Student: The target is a DUF3617 domain-containing protein from Ponticaulis.

Target sequence: MRTGLLGALALVFSSTAAAQSISLTEGEWTHTRATAVHGDPEIETRTVCVTSDMSETDYTALAARFSEPLFCEPEGVTETETGASFTMNCGLGSMYRSGEGVINIQSAEAYTVEARARLNIPGSARIYSTITETATRTGDC

Starting binder: HHHHHHDSEENERKKQEKIKYLEELKEEKKFLQDFLKNHPGASKALRKYVRNRLKMIKLVIKVLIYLIAQM

The two are predicted to dock like this:
């Protein structure tokens, strides 16, 4: 036994988080990300091929993929009735300080992420960016 | 009127902080754009990092221009 302490054993038992597994249909997926601060959003669209090894995923993985372009990592992923909520810690290289988001699963072929992240701007308090992403299966690879 | 002078000085200092940051970001933007042009064979991971950084810099530049204009 590597964890002979009572506190360590309790931590091991309490680390069994709720299941966060999601099955997404294989195929070509289109992701549309909208980013806005105080005006019309900037829209980006990209496609990705979801293969069989990618189709079984979880909310932490979805949050991580959303957060990566922002140089943020998800933390505190919690299941909701239709998906999950999460926070983002943003480190060096990011122009955000922090953020929070909600994943909503519509089906095995569609989900959204809606997030709000605080920009790190010297001498200004609380400037927020709204980032939303729609992911839909739009065809075969 | 001394209160107004003090508030104006604080506002001007904050404005100059934003202008300095804006200039720094414009320099970094140019460097990263030049990097992508001059290193088309760089790794996929590095190019992705640079493109993501550029997107954030462009956003913050727009925000800074707006904020400075309000000051």
């Amino acid at each position: 036994m590597r964890t002979g302490l009572l506190g360590a054993l309790a931590l091991v038992f309490s680390s069994t988080a709720a299941a966060q597994s999601i099955s997404l249909t294989e195929g070509e997926w289109t992701h549309t990300r909208a980013t806005a601060v105080h005006g019309d959003p900037e829209i980006e669209t990209r496609t990705v091929c979801v293969t069989s090894d990618m189709s079984e995923t979880d909310y932490t993985a979805l949050a991580a993929r959303f957060s990566e372009p922002l140089f943020c990592e998800p933390e505190g992923v919690t299941e909701t009735e239709t998906g999950a909520s999460f926070t983002m810690n943003c480190g060096l290289g990011s122009m955000y300080r922090s953020g929070e988001g909600v994943i909503n699963i519509q089906s095995a072929e569609a989900y959204t992420v809606e997030a709000r992240a605080r920009l790190n701007i010297p001498g200004s308090a609380r400037i927020y960016s709204t980032i939303t992403e729609t992911a839909t299966r739009t065809g075969d690879c | 009127h001394h209160h107004h002078h003090h508030d104006s000085e604080e506002n001007e200092r904050k404005k100059q902080e934003k202008i300095k940051y804006l200039e720094e970001l414009k320099e970094e933007k140019k460097f990263l754009q030049d990097f992508l042009k001059n290193h088309p064979g760089a790794s996929k991971a590095l190019r992705k990092y640079v493109r993501n950084r550029l997107k954030m810099i462009k956003l913050v530049i727009k925000v800074l221009i707006y904020l400075i204009a309000q000051m």

Tutor: All structures and binding outcomes here are computed predictions, not measurements.

Student: The first candidate mutates the binder with Y21L in helix 1 and K55R in helix 2. Y21 rests on target P122, and K55 forms a salt bridge with target E44. What happens?

Tutor: The pair is expected to hurt. R55 keeps the bridge, but L21 hardly reaches P122, and binder L25 loses target M95. Looser helix 1 packing is the likely cause, and the start remains the working design.

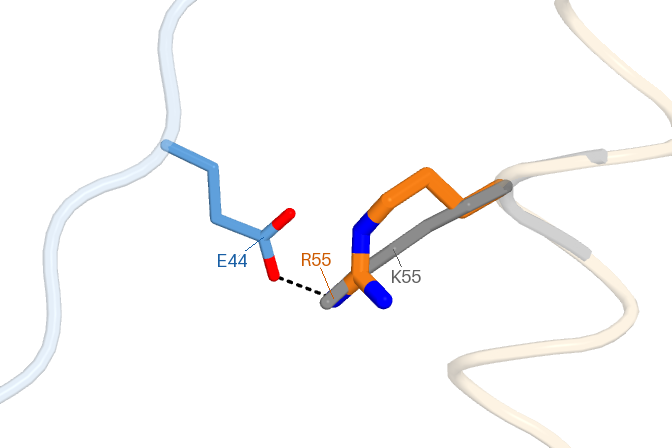
K55R beside target E44, with the old side chain gray, the new one orange and target residues blue. The close-ups each come from a single predicted structure, whose polar contacts are dashed; the text goes by what most predictions agree on, which may be fewer bonds.

Student: What about V60I and Y66M in helix 2? V60 touches target M95, and Y66 lies against target H38.

Tutor: They are predicted to be harmful. I60 adds target L119 and I121, and M66 keeps H38, but binder L25 again loses M95. The larger isoleucine may shift the packing, or H38 may prefer tyrosine.

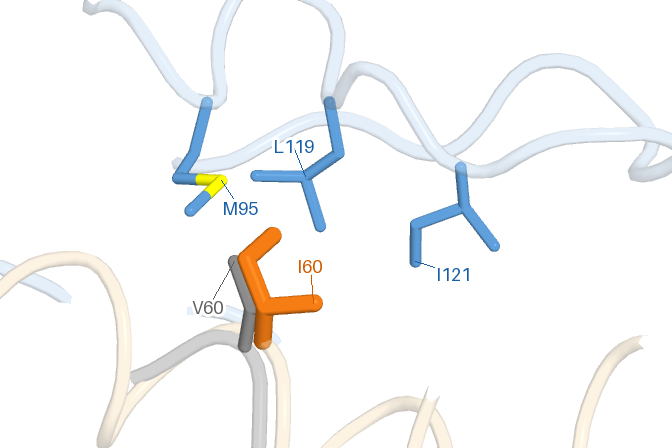
V60I with target M95, L119 and I121.

Student: Next come K18W, N52D and M56D. K18, in helix 1, hydrogen-bonds to target G123 and S124. In helix 2, N52 touches target P69 and F71, while M56 meets target L70, F71, S94, M95 and Y96.

Tutor: This trio is expected to help, and it joins the working design. W18 lies against target I121 and hydrogen-bonds to the target backbone at P122. D52 keeps its packing and forms a salt bridge with target R46, despite nearing the target's acidic E68. D56 retains only M95 and Y96. The tryptophan contacts and new bridge may explain the gain, but no mutation is isolated.

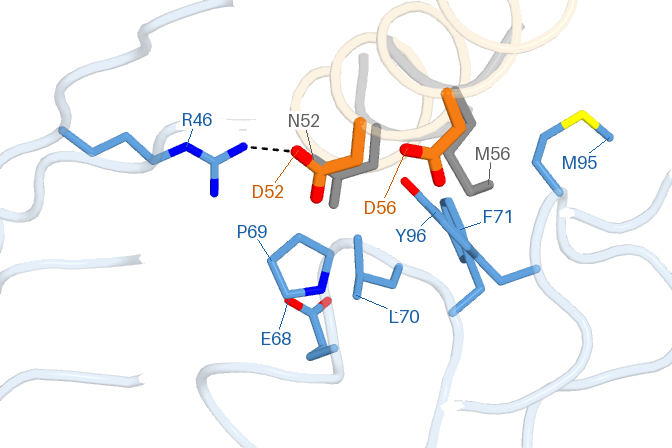
M56D and N52D with target R46, P69, F71, M95 and Y96.

Student: And K48M with I57A, in helix 2? K48 pairs with target E68 while sitting near target R46, and I57 touches target M95.

Tutor: That is expected to hurt badly. M48 loses the salt bridge and only grazes R46, while A57 scarcely reaches M95. Giving up both a charge pair and hydrophobic packing probably accounts for it.

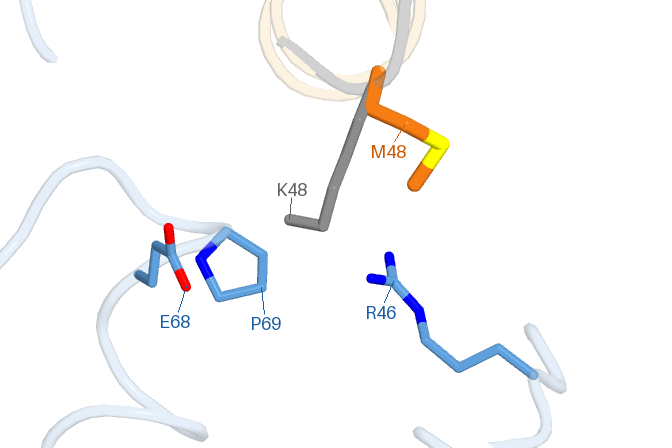
K48M with target R46, E68 and P69.

Student: How do D52E, L59K and L67I fare? D52 bridges to target R46, and farther along helix 2, L59 touches target V37 and L67 target I127.

Tutor: They are predicted to be very harmful, with no reliable bound arrangement. Lysine's charge may sit poorly beside nonpolar V37, but there are no contacts to confirm that.

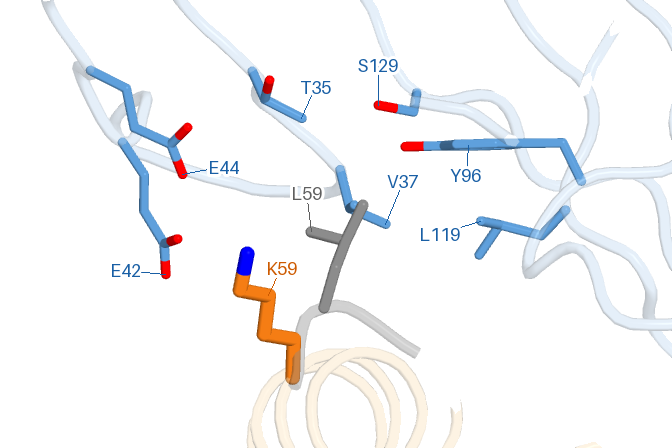
L59K with target T35, V37, E42 and Y96.

Student: Consider L25N, K55M and D56S. L25 touches target M95, K55 pairs with target E44 near target R46, and D56 meets target M95 and Y96.

Tutor: These are expected to hurt greatly, and the binder's placement becomes uncertain. Polar asparagine may cover M95 poorly, though any of the three could be responsible.

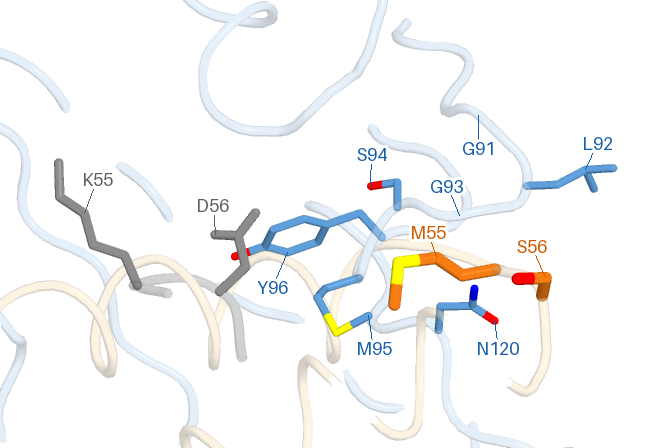
D56S and K55M overlaid on the earlier pose, with target S94, M95 and Y96.

Student: What about K55Q and L59T? K55 lies between attraction to target E44 and repulsion from target R46, and L59 rests on target V37.

Tutor: The pair is predicted to be helpful and is carried into the working design. Q55 only brushes target E42 and E44, and T59 lightly meets V37 and its neighbors. Binder D56 gains target L70, while binder K62 trades its bridge with target E42 for contact with V37. Less bulk and less repulsion from R46 may let the helix settle against the target's strands.

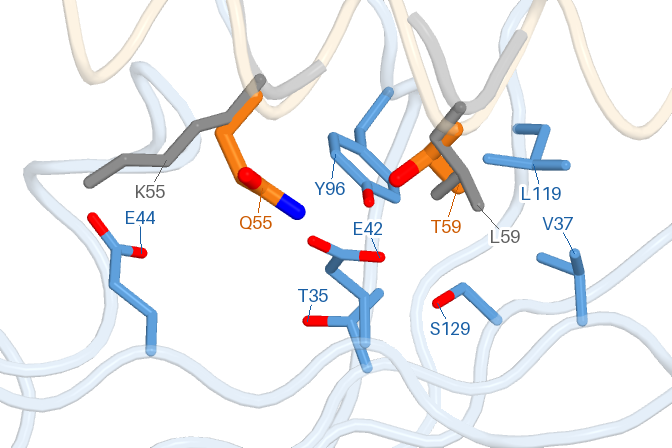
L59T and K55Q with target T35, V37, E42 and E44.

Student: Next are I57V and L64F, in helix 2. I57 contacts target M95, and L64 just grazes target I121.

Tutor: They are expected to hurt severely. V57 keeps M95, and F64 presses against target I121 and P122, but binder W18 loses its packing and hydrogen bond there. The new ring seems to compete with the tryptophan.

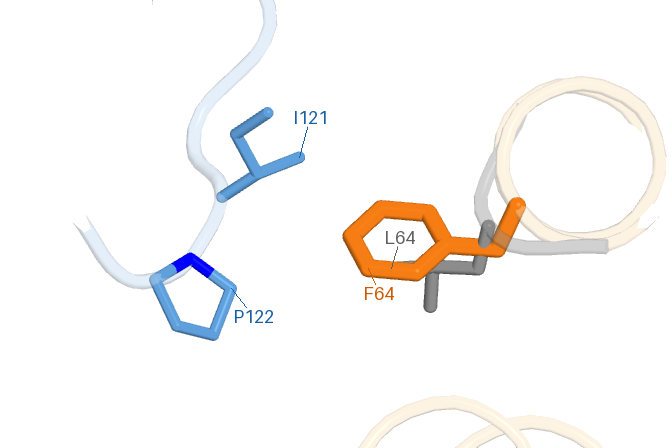
L64F with target I121 and P122.

Student: Suppose I57V comes with H6Q and Y49F instead. I57 touches target M95, H6 in helix 1 has no lasting contact, and Y49 in helix 2 leans on target F71.

Tutor: This is predicted to be harmless but no gain, so the working design stays. F49 keeps F71 and V57 keeps M95. The tyrosine hydroxyl looks dispensable, and L64F becomes the likelier culprit in the previous candidate.

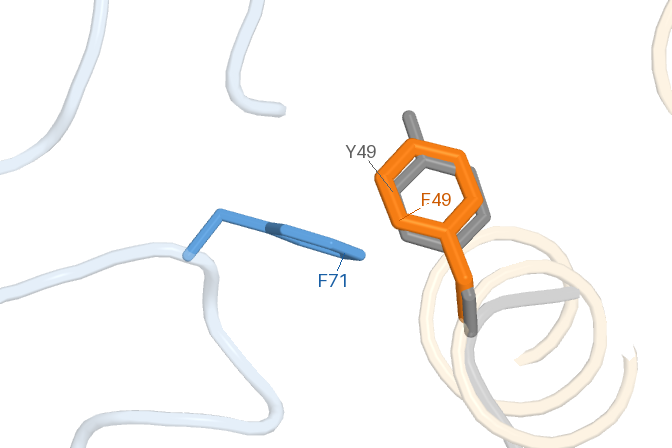
Y49F with target F71.

Student: And T59N with Y66H? T59 sits lightly against target T35, V37 and nearby residues, and Y66 touches target H38.

Tutor: The combination is expected to hurt. N59 hydrogen-bonds to T35 and H66 keeps H38, but binder V63 loses target I121 and I127, and binder K62 loses H38. The new bond apparently fails to repay the lost packing.

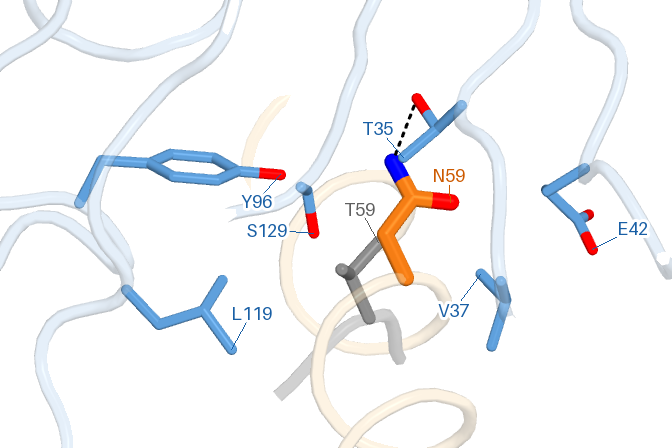
T59N with target T35, V37 and E42.

Student: What of D52M and R53E? D52 pairs with target R46. Its neighbor R53 lies against target F71 and hydrogen-bonds to the backbone of target G93.

Tutor: They are predicted to be very harmful, leaving no dependable model of the complex. A plausible reason is that methionine cannot form the bridge and glutamate cannot donate arginine's hydrogen bond.

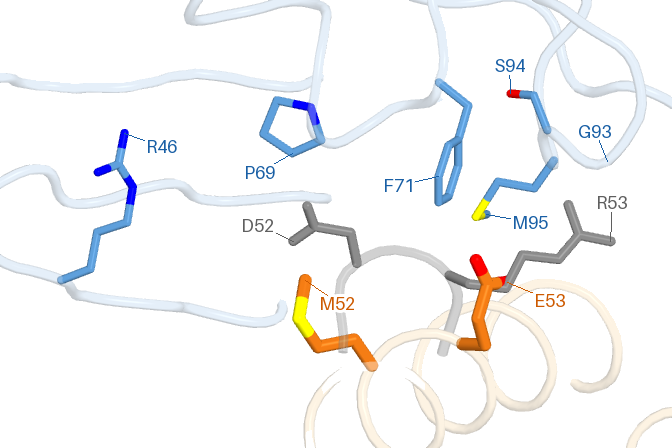
R53E and D52M with target R46, F71 and G93.

Student: Take D52N, T59L and V63A. D52 bridges to target R46, T59 skims the target's strands, and V63 nestles among target V37, L119, I121 and I127.

Tutor: These are expected to hurt. L59 contacts target T35, V37 and Y96, but N52 loses the bridge and A63 keeps only V37. The missing charge and shrunken hydrophobic contact may both matter.

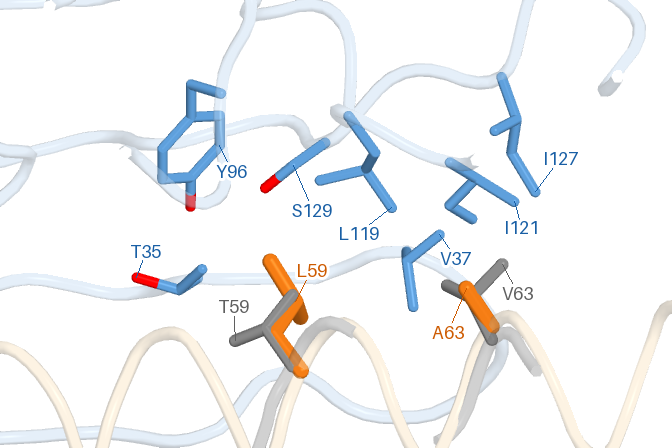
V63A and T59L with target V37, Y96, L119, I121 and I127.

Student: How about E17Y and D56R? E17, in helix 1, touches target P122, and D56 sits against target L70, M95 and Y96.

Tutor: The pair is predicted to be highly harmful, and the binder has no clear position. Arginine may be too long for that site, though E17Y could contribute.

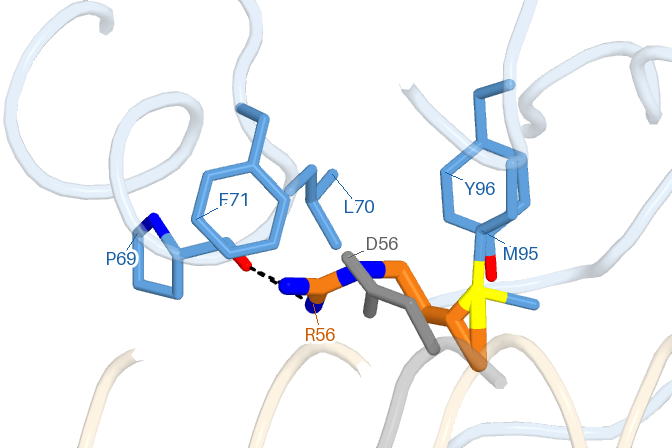
D56R with target L70, M95 and Y96.

Student: And R51K with D56Y? R51, in helix 2, is near the like charge of target R46, and D56 meets target L70, M95 and Y96.

Tutor: This too is expected to hurt badly, with no trustworthy pose. Lysine preserves the charge at 51, so crowding by the rigid ring is a reasonable guess.

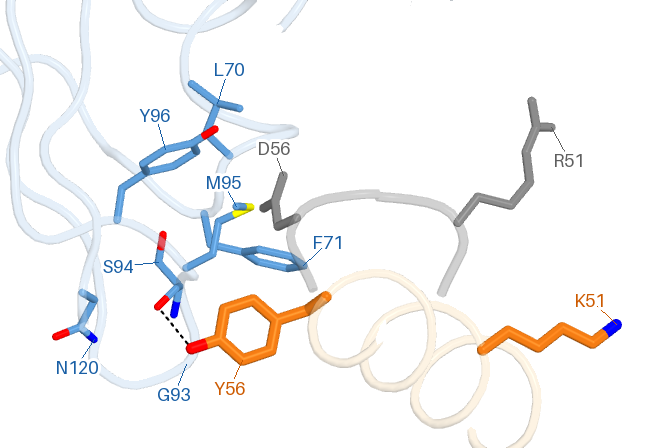
D56Y and R51K with target L70, F71, M95 and Y96.

Student: What happens with Y49Q and R53W? Both original residues touch target F71, and R53 also bonds to target G93.

Tutor: They are predicted to be very harmful. The binding geometry is unresolved, but removing one ring and adding a larger one nearby may disrupt the fit around F71.

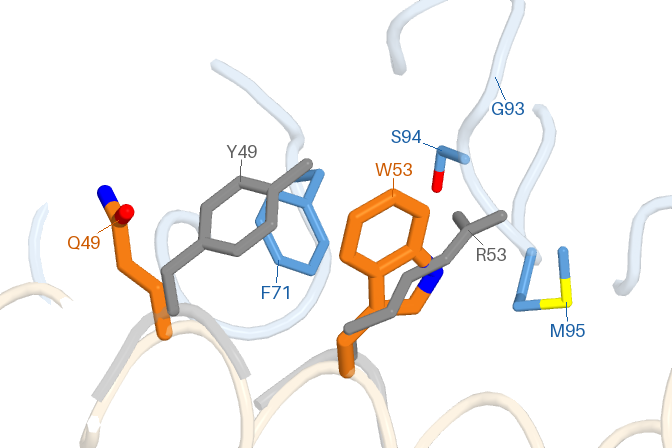
R53W and Y49Q overlaid on the earlier pose, with target F71 and G93.

Student: Now Q55H with D56Y. Q55 brushes target E42 and E44, and D56 contacts target L70, M95 and Y96.

Tutor: These are expected to hurt greatly, again without a settled complex. Both candidates carrying D56Y fare this way, which points toward the tyrosine without isolating it.

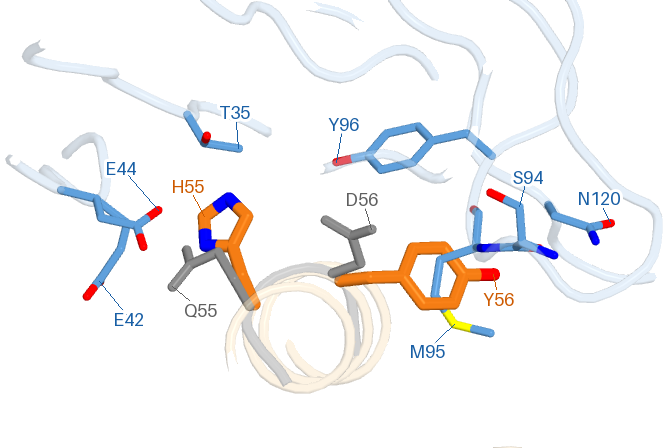
D56Y and Q55H overlaid on the earlier pose, with target E42, E44, M95 and Y96.

Student: What about E17D, R53H and D56P? E17 touches target P122, R53 target F71 and G93, and D56 target L70, M95 and Y96.

Tutor: The set is predicted to be severely harmful. D17 loses steady contact, H53 keeps F71 without the G93 bond, and P56 loses L70. Shorter reach may be to blame, and proline may also strain the helix.

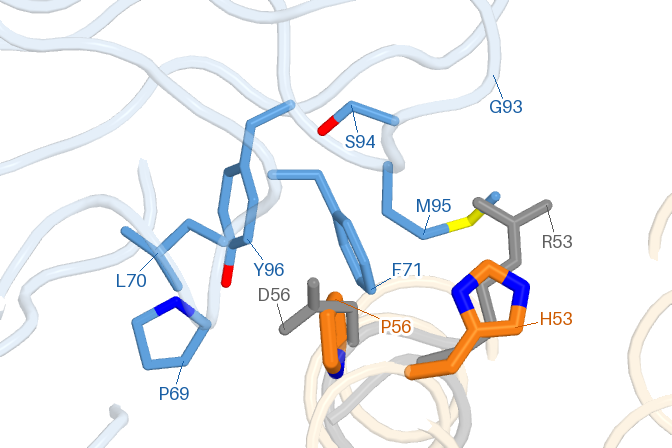
D56P and R53H with target L70, F71, G93 and M95.

Student: And Y49A, R53V and V63I? Y49 and R53 lie against target F71, while V63 meets target V37, L119, I121 and I127.

Tutor: They are expected to hurt badly, and the binder cannot be placed reliably. The smaller side chains probably leave F71 uncovered, while the effect of I63 is unclear.

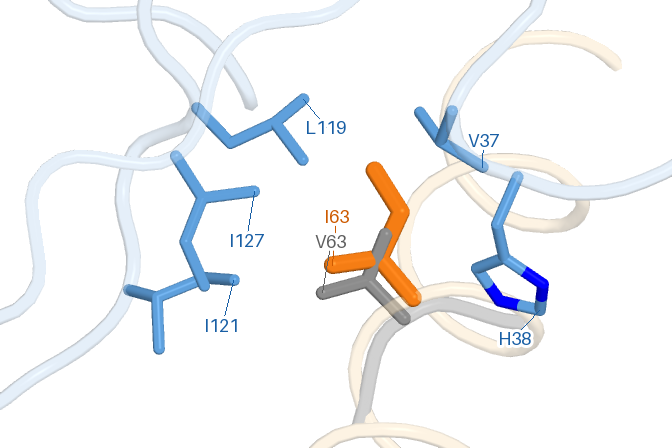
V63I overlaid on the earlier pose, with target V37, L119, I121 and I127.

Student: How do V60L, V63Q and L64K fare? V60 touches target M95, V63 sits in that same nonpolar cluster, and L64 grazes target I121.

Tutor: They are predicted to be very harmful, with no credible bound structure. Polar and charged side chains likely suit this greasy surface poorly.

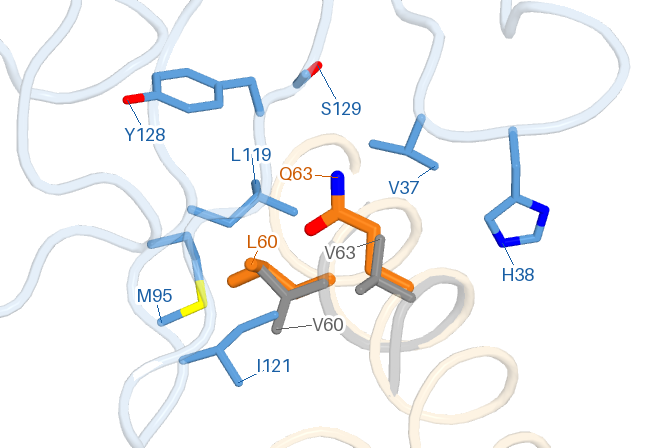
V63Q and V60L overlaid on the earlier pose, with target V37, M95, L119 and I121.

Student: Which design comes out best overall?

Tutor: The best predicted binder carries K18W, N52D, K55Q, M56D and L59T: HHHHHHDSEENERKKQEWIKYLEELKEEKKFLQDFLKNHPGASKALRKYVRDRLQDIKTVIKVLIYLIAQM

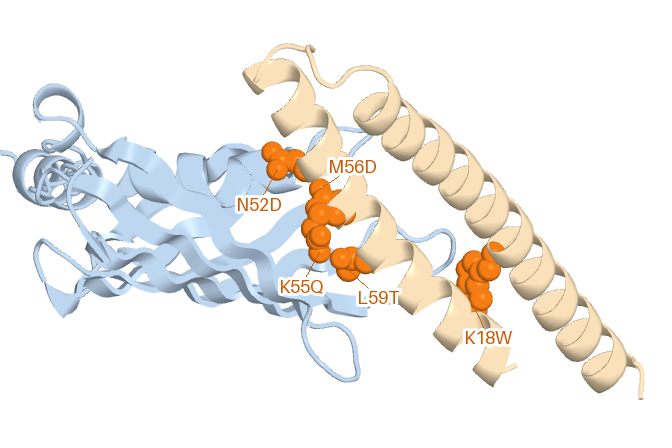
The final complex, with the target pale blue, the binder pale orange and side chains that differ from the start as orange spheres.

Student: So what does this target want from a binder?

Tutor: The predictions favor hydrophobic cover for target M95 from binder L25, I57 and V60, with valine tolerated at 57. They favor binder V63 among target V37, L119, I121 and I127, with binder L67 alongside and binder Y66 on target H38. Binder W18 and Y21 hold the target loop around P122.

Around target F71, they favor an aromatic ring at binder position 49 and arginine at 53, which also reaches the target backbone at G93. Binder K48 and D52 supply opposite charges for target E68 and R46. The preferred combination also has aspartate at binder position 56, neutral glutamine at 55 and compact threonine at 59.

On the binder, they disfavor arginine, tyrosine or proline at 56, a ring at 64 that competes with W18, and a smaller or polar residue at 63. Because the mutations come in groups, each preference for a single position remains an inference.